User: The target is an NlpC/P60 domain-containing protein from Sphingomonadaceae.
Target sequence: MSSAERAATVVAAARALVGVRFRLHGRSAATGLDCVGLAAVALERAGHGGAVPTRYGLRLSRTAPVEQWLREAGLWPVEDAGPGDLALVRPGPMQLHLMIVVPGGFVHAHAGLGRVVEMPGGSPWPVLGWWRPGEGPA
Starting binder sequence: NEGLELVRRFFAGDFLTDEEFLEMVKAIAEDPEVKREAEKHLKEMEEEGQEDFVKEAKEYLKR

The predicted pose of the binder on its target:
Amino acid sequence: MSSAERAATVVAAARALVGVRFRLHGRSAATGLDCVGLAAVALERAGHGGAVPTRYGLRLSRTAPVEQWLREAGLWPVEDAGPGDLALVRPGPMQLHLMIVVPGGFVHAHAGLGRVVEMPGGSPWPVLGWWRPGEGPA
Amino acid sequence: NEGLELVRRFFAGDFLTDEEFLEMVKAIAEDPEVKREAEKHLKEMEEEGQEDFVKEAKEYLKR
């Protein structure tokens, strides 16, 4: 599968999850997802075979644990965002968040809105890194 | 009570702005009812094994 095909598959999987109920620590589309769960389910549905740690929360200031999880899940840090990448962002103190890059914006799980949504435009939060599923540089 | 709402939003996973987060921390320090609510949620997180979160949160609550 080419890099472009992998990216398109992740985007399609993410967009198919728009509308799924938000659930903190949720890991199933049937019962609800948070941002970690959304990323895990979208990657799994796109055919990504990386391990997904359970019970991992992103309400902390340090990025090292989530970066370790991303590497264990088979993602690679990249300097420039592309469709299908994960954006690691900081909404505020003790708050980390994951979003899926799609053409024209992001898909992410939103607790305030109660569901997975597609958000057009650039990130409203500082981006700490971009993480690409699959092999390293393509 | 605005402090209670901020605590509830934060522990539900909603996004607090920098200003809202500071306002929440101040309310926890100044209002015993808000502090009890925050400690309830912190205890639940500790029981769920959220060790990194609990450690950092306790530093904010030691005021």
């Amino acid at each position: 599968m080419s890099s472009a095909e992998r990216a398109a598959t992740v985007v399609a999987a993410a967009r198919a999850l728009v509308g799924v109920r938000f659930r903190l620590h949720g890991r199933s589309a049937a019962t609800g997802l948070d941002c970690v769960g959304l990323a895990a389910v979208a990657l799994e549905r796109a055919g990504h075979g990386g391990a997904v740690p359970t019970r991992y929360g992103l309400r902390l200031s340090r990025t090292a644990p989530v970066e370790q999880w991303l590497r264990e899940a088979g993602l690679w840090p990249v300097e420039d965002a592309g469709p299908g990448d994960l954006a690691l962002v900081r909404p505020g103190p003790m708050q980390l968040h994951l979003m899926i890059v799609v053409p024209g914006g992001f898909v992410h799980a939103h607790a305030g809105l109660g569901r997975v949504v597609e958000m057009p435009g650039g990130s409203p939060w500082p981006v700490l890194g971009w993480w690409r599923p699959g092999e390293g540089p393509a | 009570n605005e402090g209670l709402e901020l605590v509830r939003r934060f522990f539900a996973g909603d996004f607090l702005t920098d200003e809202e987060f500071l306002e929440m921390v101040k309310a926890i320090a100044e209002d015993p009812e808000v502090k009890r609510e925050a400690e309830k949620h912190l205890k639940e997180m500790e029981e769920e094994g959220q060790e990194d979160f609990v450690k950092e949160a306790k530093e904010y609550l030691k005021r």

Advisor: Every structure and every effect on binding discussed here is the output of a structure prediction model; none was measured in a laboratory.

User: Classify the predicted effect of Gly13Phe plus Leu16Gln on binding: increased, decreased, or unchanged?

Advisor: Decreased, by prediction. Both positions lie in a binder loop. Gly13 only grazes the target's Leu24, Arg59 and Ala111, while Leu16 makes a backbone hydrogen bond to Gln95. In the variant, neither new side chain is placed with confidence. A bulky Phe may crowd this loop, but the two changes came together, so neither can be blamed alone. The starting design remains the working design.

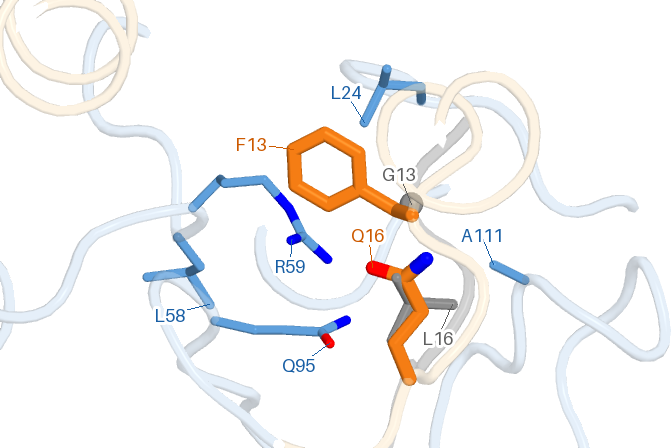
Gly13Phe and Leu16Gln near target residues Leu24, Leu58, Arg59, Gln95 and Ala111, with the old side chains gray, the new ones orange and the target blue. The close-ups each come from a single predicted structure, whose polar contacts are dashed; only those that persist from model to model count as bonds in the text.

User: Should I expect Gly49Asp to boost binding?

Advisor: Yes, a boost is predicted. Gly49, on the last helix, has no steady contact with the target. Asp49 forms a salt bridge with the target's Arg62, and neighboring Glu48 gains one too. Some contacts go: Gln50 loses its bond to the backbone of Arg55, and Phe53 its packing on Arg59. The likely reason for the gain is simple charge attraction: an acid now faces an arginine. Asp49 is carried forward.

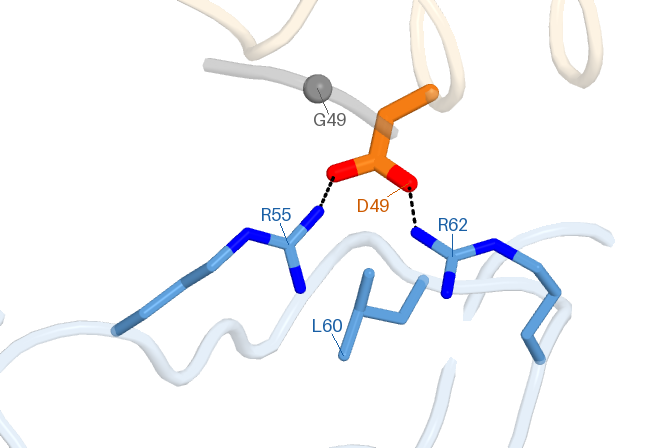
Gly49Asp near target residues Arg55, Leu60 and Arg62, with the old binder laid onto the new pose.

User: What is the verdict on Phe15Trp?

Advisor: Neutral, as modelled. Phe15 sits in the loop and packs on the target's Pro91, His97, His110 and Trp125. Trp15 keeps all four and adds His108. One large aromatic replaces another, which probably explains why so little changes; the extra contact brings no predicted gain. Phe15 stays in the working design.

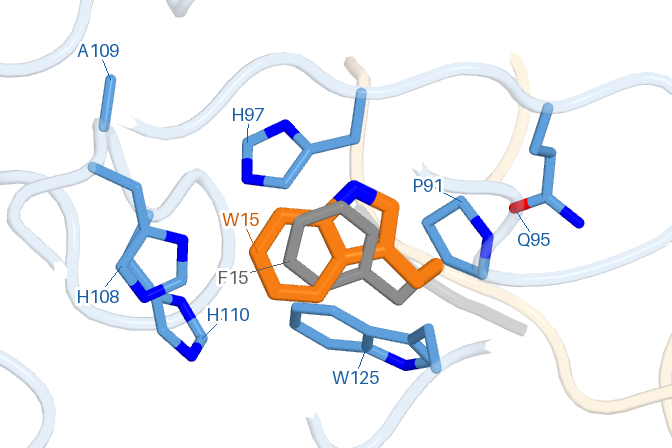
Phe15Trp near target residues Pro91, Gln95, His97, His108, Ala109, His110 and Trp125.

User: Would a variant with Leu16Glu and Glu48Leu bind the target weaker than the working design, or stronger?

Advisor: Much weaker, by prediction. Leu16 gives up its backbone hydrogen bond to Gln95, and Glu48, on the last helix, gives up its salt bridge and packing with Arg62. Neither replacement is confidently placed. Leucine cannot pair with arginine's charge, which may account for part of the loss, but the pair doesn't show how much each change costs. Neither is kept.

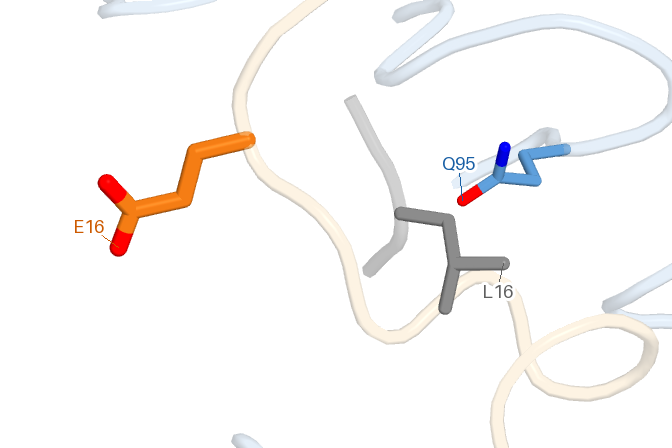
Leu16Glu near target residue Gln95, with the variant laid onto the earlier design's pose.

User: What would you expect if Phe21His were applied to the binder and then tested against the target?

Advisor: Expect much weaker binding, according to the model. Phe21, on the second helix, packs on the target's Pro93, and His21 still does. Yet the whole pose shifts: Phe10 loses its backbone hydrogen bond to Arg59 and its packing there, and Leu16 loses its backbone bond to Gln95. New contacts from Asp14, Met45 and Phe53 don't make up for this. Histidine is smaller and more polar than Phe, so it may anchor the helix less well. Phe21 stays.

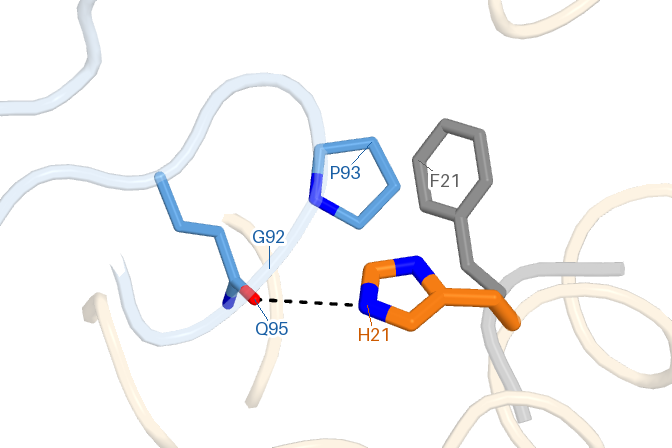
Phe21His near target residues Gly92, Pro93 and Gln95.

User: If Thr17Asn and Glu30Lys were made together, would you call the result a stronger or weaker binder?

Advisor: Stronger, by prediction. The contacts say little about why. Thr17, in the loop, has no steady contact, and Asn17 only brushes the target's Pro91 and Pro93. Residue 30, on the second helix, touches nothing before or after. The gain can't be assigned to either change, and both are carried forward.

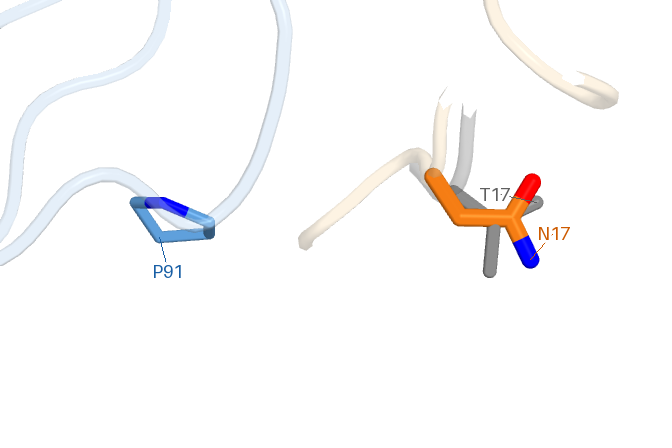
Thr17Asn near target residue Pro91.

User: Classify the predicted effect of Glu46Arg plus Phe53Leu: increased, decreased, or unchanged?

Advisor: Decreased, in the model. Residue 46, in a loop, lies lightly against the target's Arg55 either way, though Arg46 puts positive charge beside positive charge. Residue 53, on the last helix, rests on Met94 as Phe or as the smaller Leu. Around them, Phe10 and Asp52 lose their packing on Met94. Like charges at residue 46 may contribute, but the two changes aren't separated. The working design is unchanged.

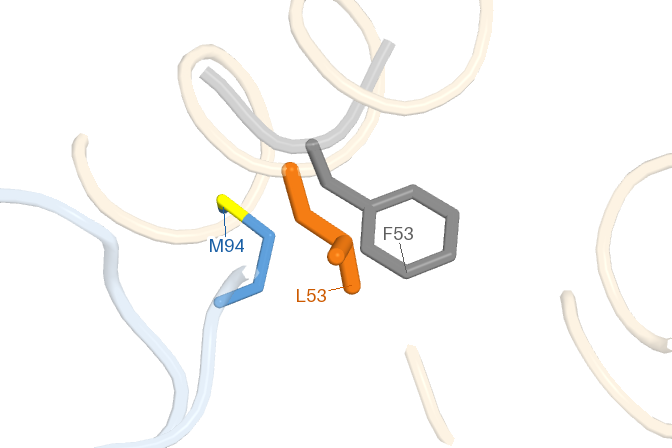
Phe53Leu near target residue Met94.

User: Should I expect Leu16Tyr to boost binding?

Advisor: No, expect a large decline, by prediction. Tyr16 actually gains contacts, packing on the target's Gly92, Pro93 and Gln95 and bonding to the backbone of Pro93. But Leu16's backbone bond to Gln95 disappears, as do the backbone bonds from Phe10 and Gly13 to Arg59. The bulkier side chain probably disturbs how the loop settles, so its own contacts come at its neighbors' expense. Leu16 stays.

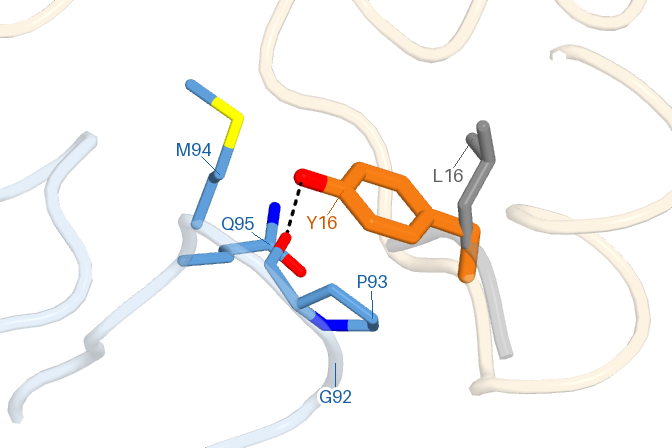
Leu16Tyr near target residues Gly92, Pro93, Met94 and Gln95.

User: What is the verdict on Gly13Gln?

Advisor: Beneficial, and by a large predicted margin. In the working design Gly13 offers only a backbone hydrogen bond to the target's Arg59. Gln13 keeps that bond and adds a side chain that packs on Leu24 and Arg59. Asp49 also gains packing on Leu60, while Asp52 loses its salt bridge with Arg62. The likely benefit is added contact surface from a mid-sized, uncharged side chain. Gln13 is carried forward.

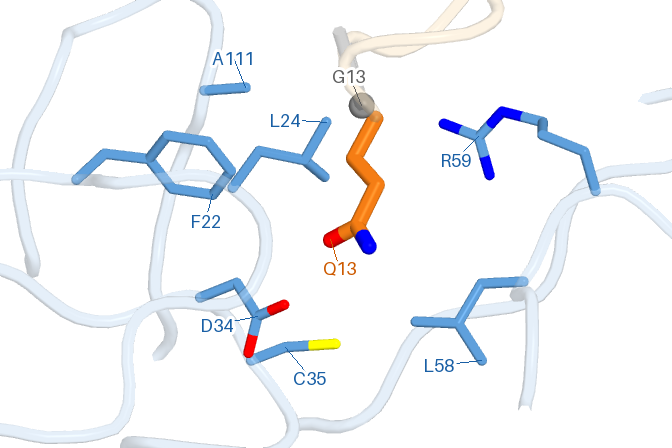
Gly13Gln near target residues Phe22, Leu24, Asp34, Cys35, Leu58, Arg59 and Ala111.

User: Would the Asp49Asn variant bind the target weaker than the working design, or stronger?

Advisor: Far weaker, the model predicts. Asp49 packs on the target's Leu60 and forms a salt bridge with Arg62; Asn49 merely skims Arg55. Glu48 loses its own salt bridge with Arg62 as well. Asp52 picks one up, but that doesn't rescue the prediction. Asn is nearly the same size as Asp but has no charge, so the lost charge is the likely culprit. Asp49 stays.

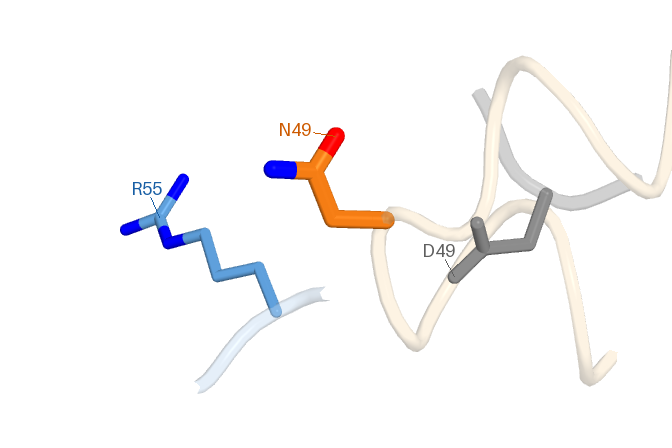
Asp49Asn near target residue Arg55, with the old binder laid onto the new pose.

User: What would you expect if Gln13Gly and Tyr60Trp were applied together and then tested?

Advisor: Expect weaker binding, by prediction. Gly13 loses the packing on the target's Leu24 and Arg59 and the backbone bond to Arg59, leaving light touches. Residue 60, near the end of the last helix, packs on Pro93 as either Tyr or Trp. The lost Gln side chain is the more visible difference, though the pairing prevents a firm assignment. Both changes are dropped.

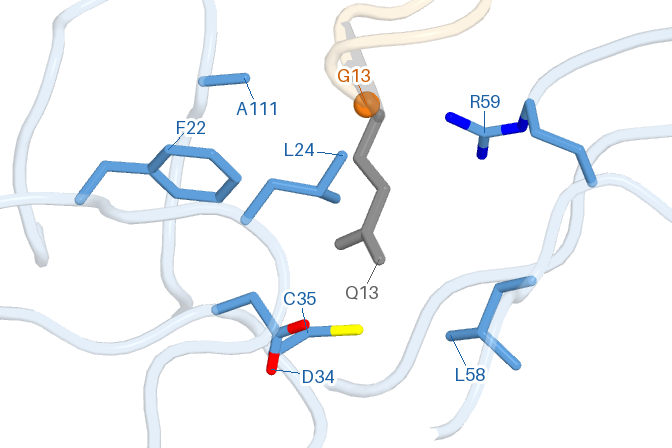
Gln13Gly near target residues Phe22, Leu24, Asp34, Cys35, Leu58, Arg59 and Ala111.

User: If Asp49Asn were made along with Glu59Arg, would you call the result a stronger or weaker binder?

Advisor: Much weaker, as computed. Asn49 has no steady contact, and the salt bridges from both residue 49 and Glu48 to the target's Arg62 are gone. Residue 59, also on the last helix, touches nothing before or after. Asp49Asn alone already gave a large predicted loss, so it could account for this one, again probably through missing charge. The working design stands.

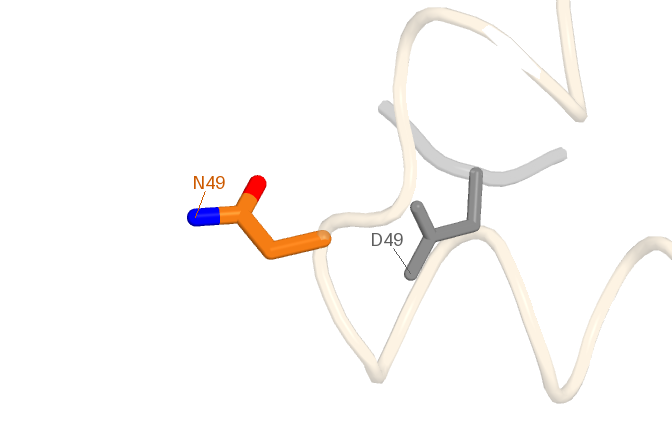
Asp49Asn, with the old binder laid onto the new pose; no target residue is close enough to be drawn.

User: Classify the predicted effect of Phe21Lys: increased, decreased, or unchanged?

Advisor: Decreased, and greatly, in the model. Phe21 packs on the target's Pro93, whereas Lys21 has no confident placement. A charged side chain is probably a poor stand-in for an aromatic one against proline. Phe21 stays.

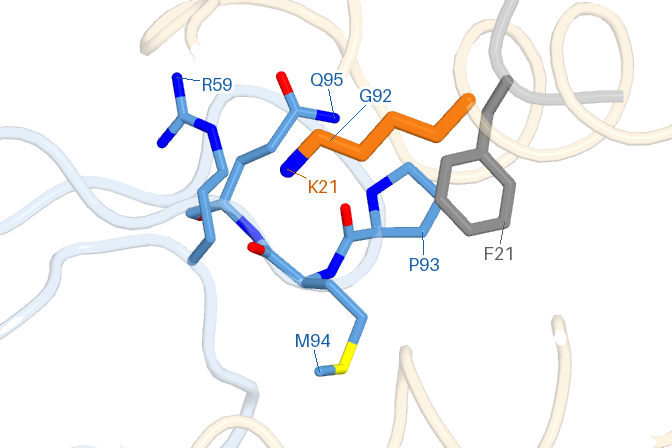
Phe21Lys near target residues Arg59, Gly92, Pro93, Met94 and Gln95, with the variant laid onto the earlier design's pose.

User: Should I expect Phe15Leu to boost binding?

Advisor: No, expect a large decline, by prediction. Phe15 now packs on the target's Pro91, His97, His108, His110 and Trp125. Leu15 keeps only Pro91 and Trp125, losing all three histidines. Leucine is greasy but smaller and not aromatic, so it probably fills this site poorly. Phe15 is retained.

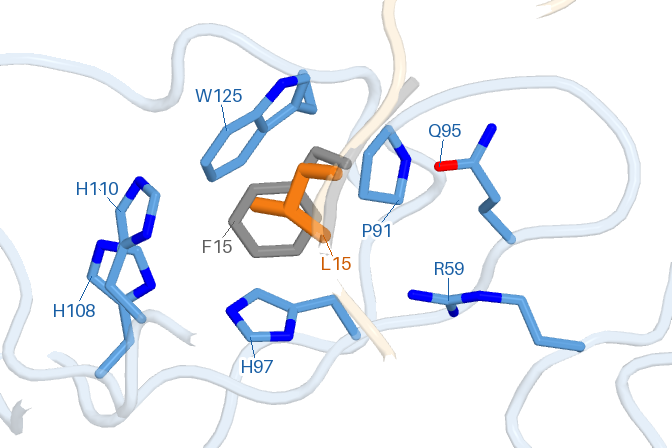
Phe15Leu near target residues Arg59, Pro91, Gln95, His97, His108, His110 and Trp125.

User: And the verdict on Phe15Gly?

Advisor: Detrimental, by prediction, though less severely than Phe15Leu. Gly15 has no side chain to pack and only skirts the target's Arg59, Pro91 and Gln95. Gln13 swings to Phe22 and Asp34, and both it and Asp14 lose backbone bonds to Arg59. Losing the aromatic ring plausibly explains the decline, but the contacts don't explain why Gly fares better than Leu. Phe15 stays.

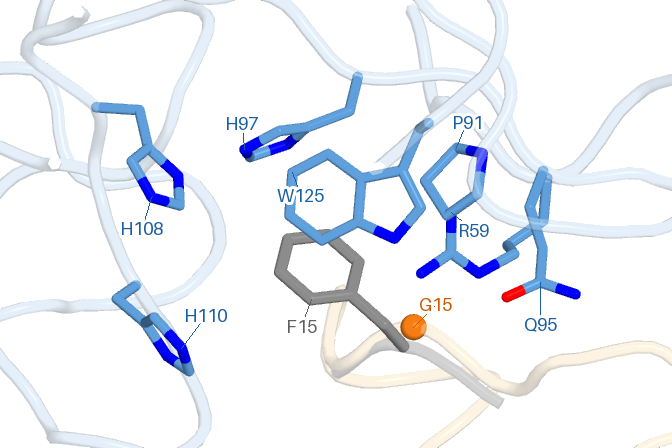
Phe15Gly near target residues Arg59, Pro91, Gln95, His97, His108, His110 and Trp125.

User: Would the Tyr60Thr variant bind the target weaker than the working design, or stronger?

Advisor: Weaker, most likely, according to the model. Tyr60 packs on the target's Pro93, and Thr60 makes no steady contact, probably because it is too small. Phe15 also loses its packing on His108. Tyr60 is kept.

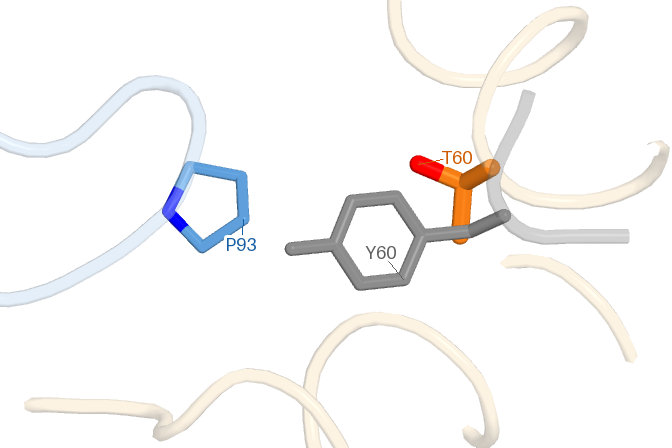
Tyr60Thr near target residue Pro93.

User: Which design ends up best, and what does this target want from a binder?

Advisor: The best is the starting design plus Gly49Asp, Thr17Asn, Glu30Lys and Gly13Gln, predicted to bind far better than the start.
Final binder sequence: NEGLELVRRFFAQDFLNDEEFLEMVKAIAKDPEVKREAEKHLKEMEEEDQEDFVKEAKEYLKR

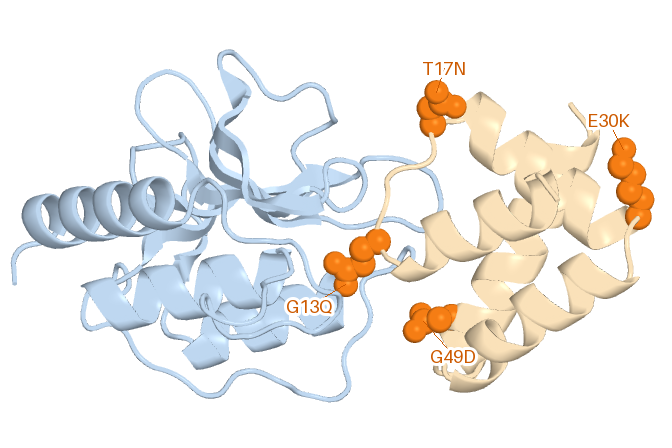
The whole final complex, with the target pale blue, the binder pale orange and the side chains that differ from the start shown as orange spheres.

The predictions favor a large aromatic at residue 15, set among Pro91, the histidines and Trp125: Phe and Trp rank alike, while Leu and Gly both lose. Residue 21 favors Phe against Pro93; His and Lys both fare far worse. Residue 60 also meets Pro93, and Thr is too little there; Trp keeps the contact but was tried only alongside another change.

At residue 49 an acid facing Arg62 is favored, since both Gly and Asn rank lower. Glu48 appears to help with the same arginine, though its replacement was never tested alone. Asp52's salt bridge seems less critical: it is absent from the best design and present in poor ones.

In the loop, Gln suits residue 13, adding contact with Leu24 and Arg59; Phe and Gly did worse, each in a pair. Leu16 is best left alone: Tyr is clearly unfavorable by itself, and Gln and Glu appeared only in losing pairs. Its value seems to lie in the backbone bond to Gln95, so new side-chain contacts there are no bargain if they disturb the loop.

What to avoid, then, is removing the acid opposite Arg62, shrinking the aromatic at residue 15, or putting a polar or charged side chain in place of Phe21. The benefit of Asn17 and Lys30 remains unexplained.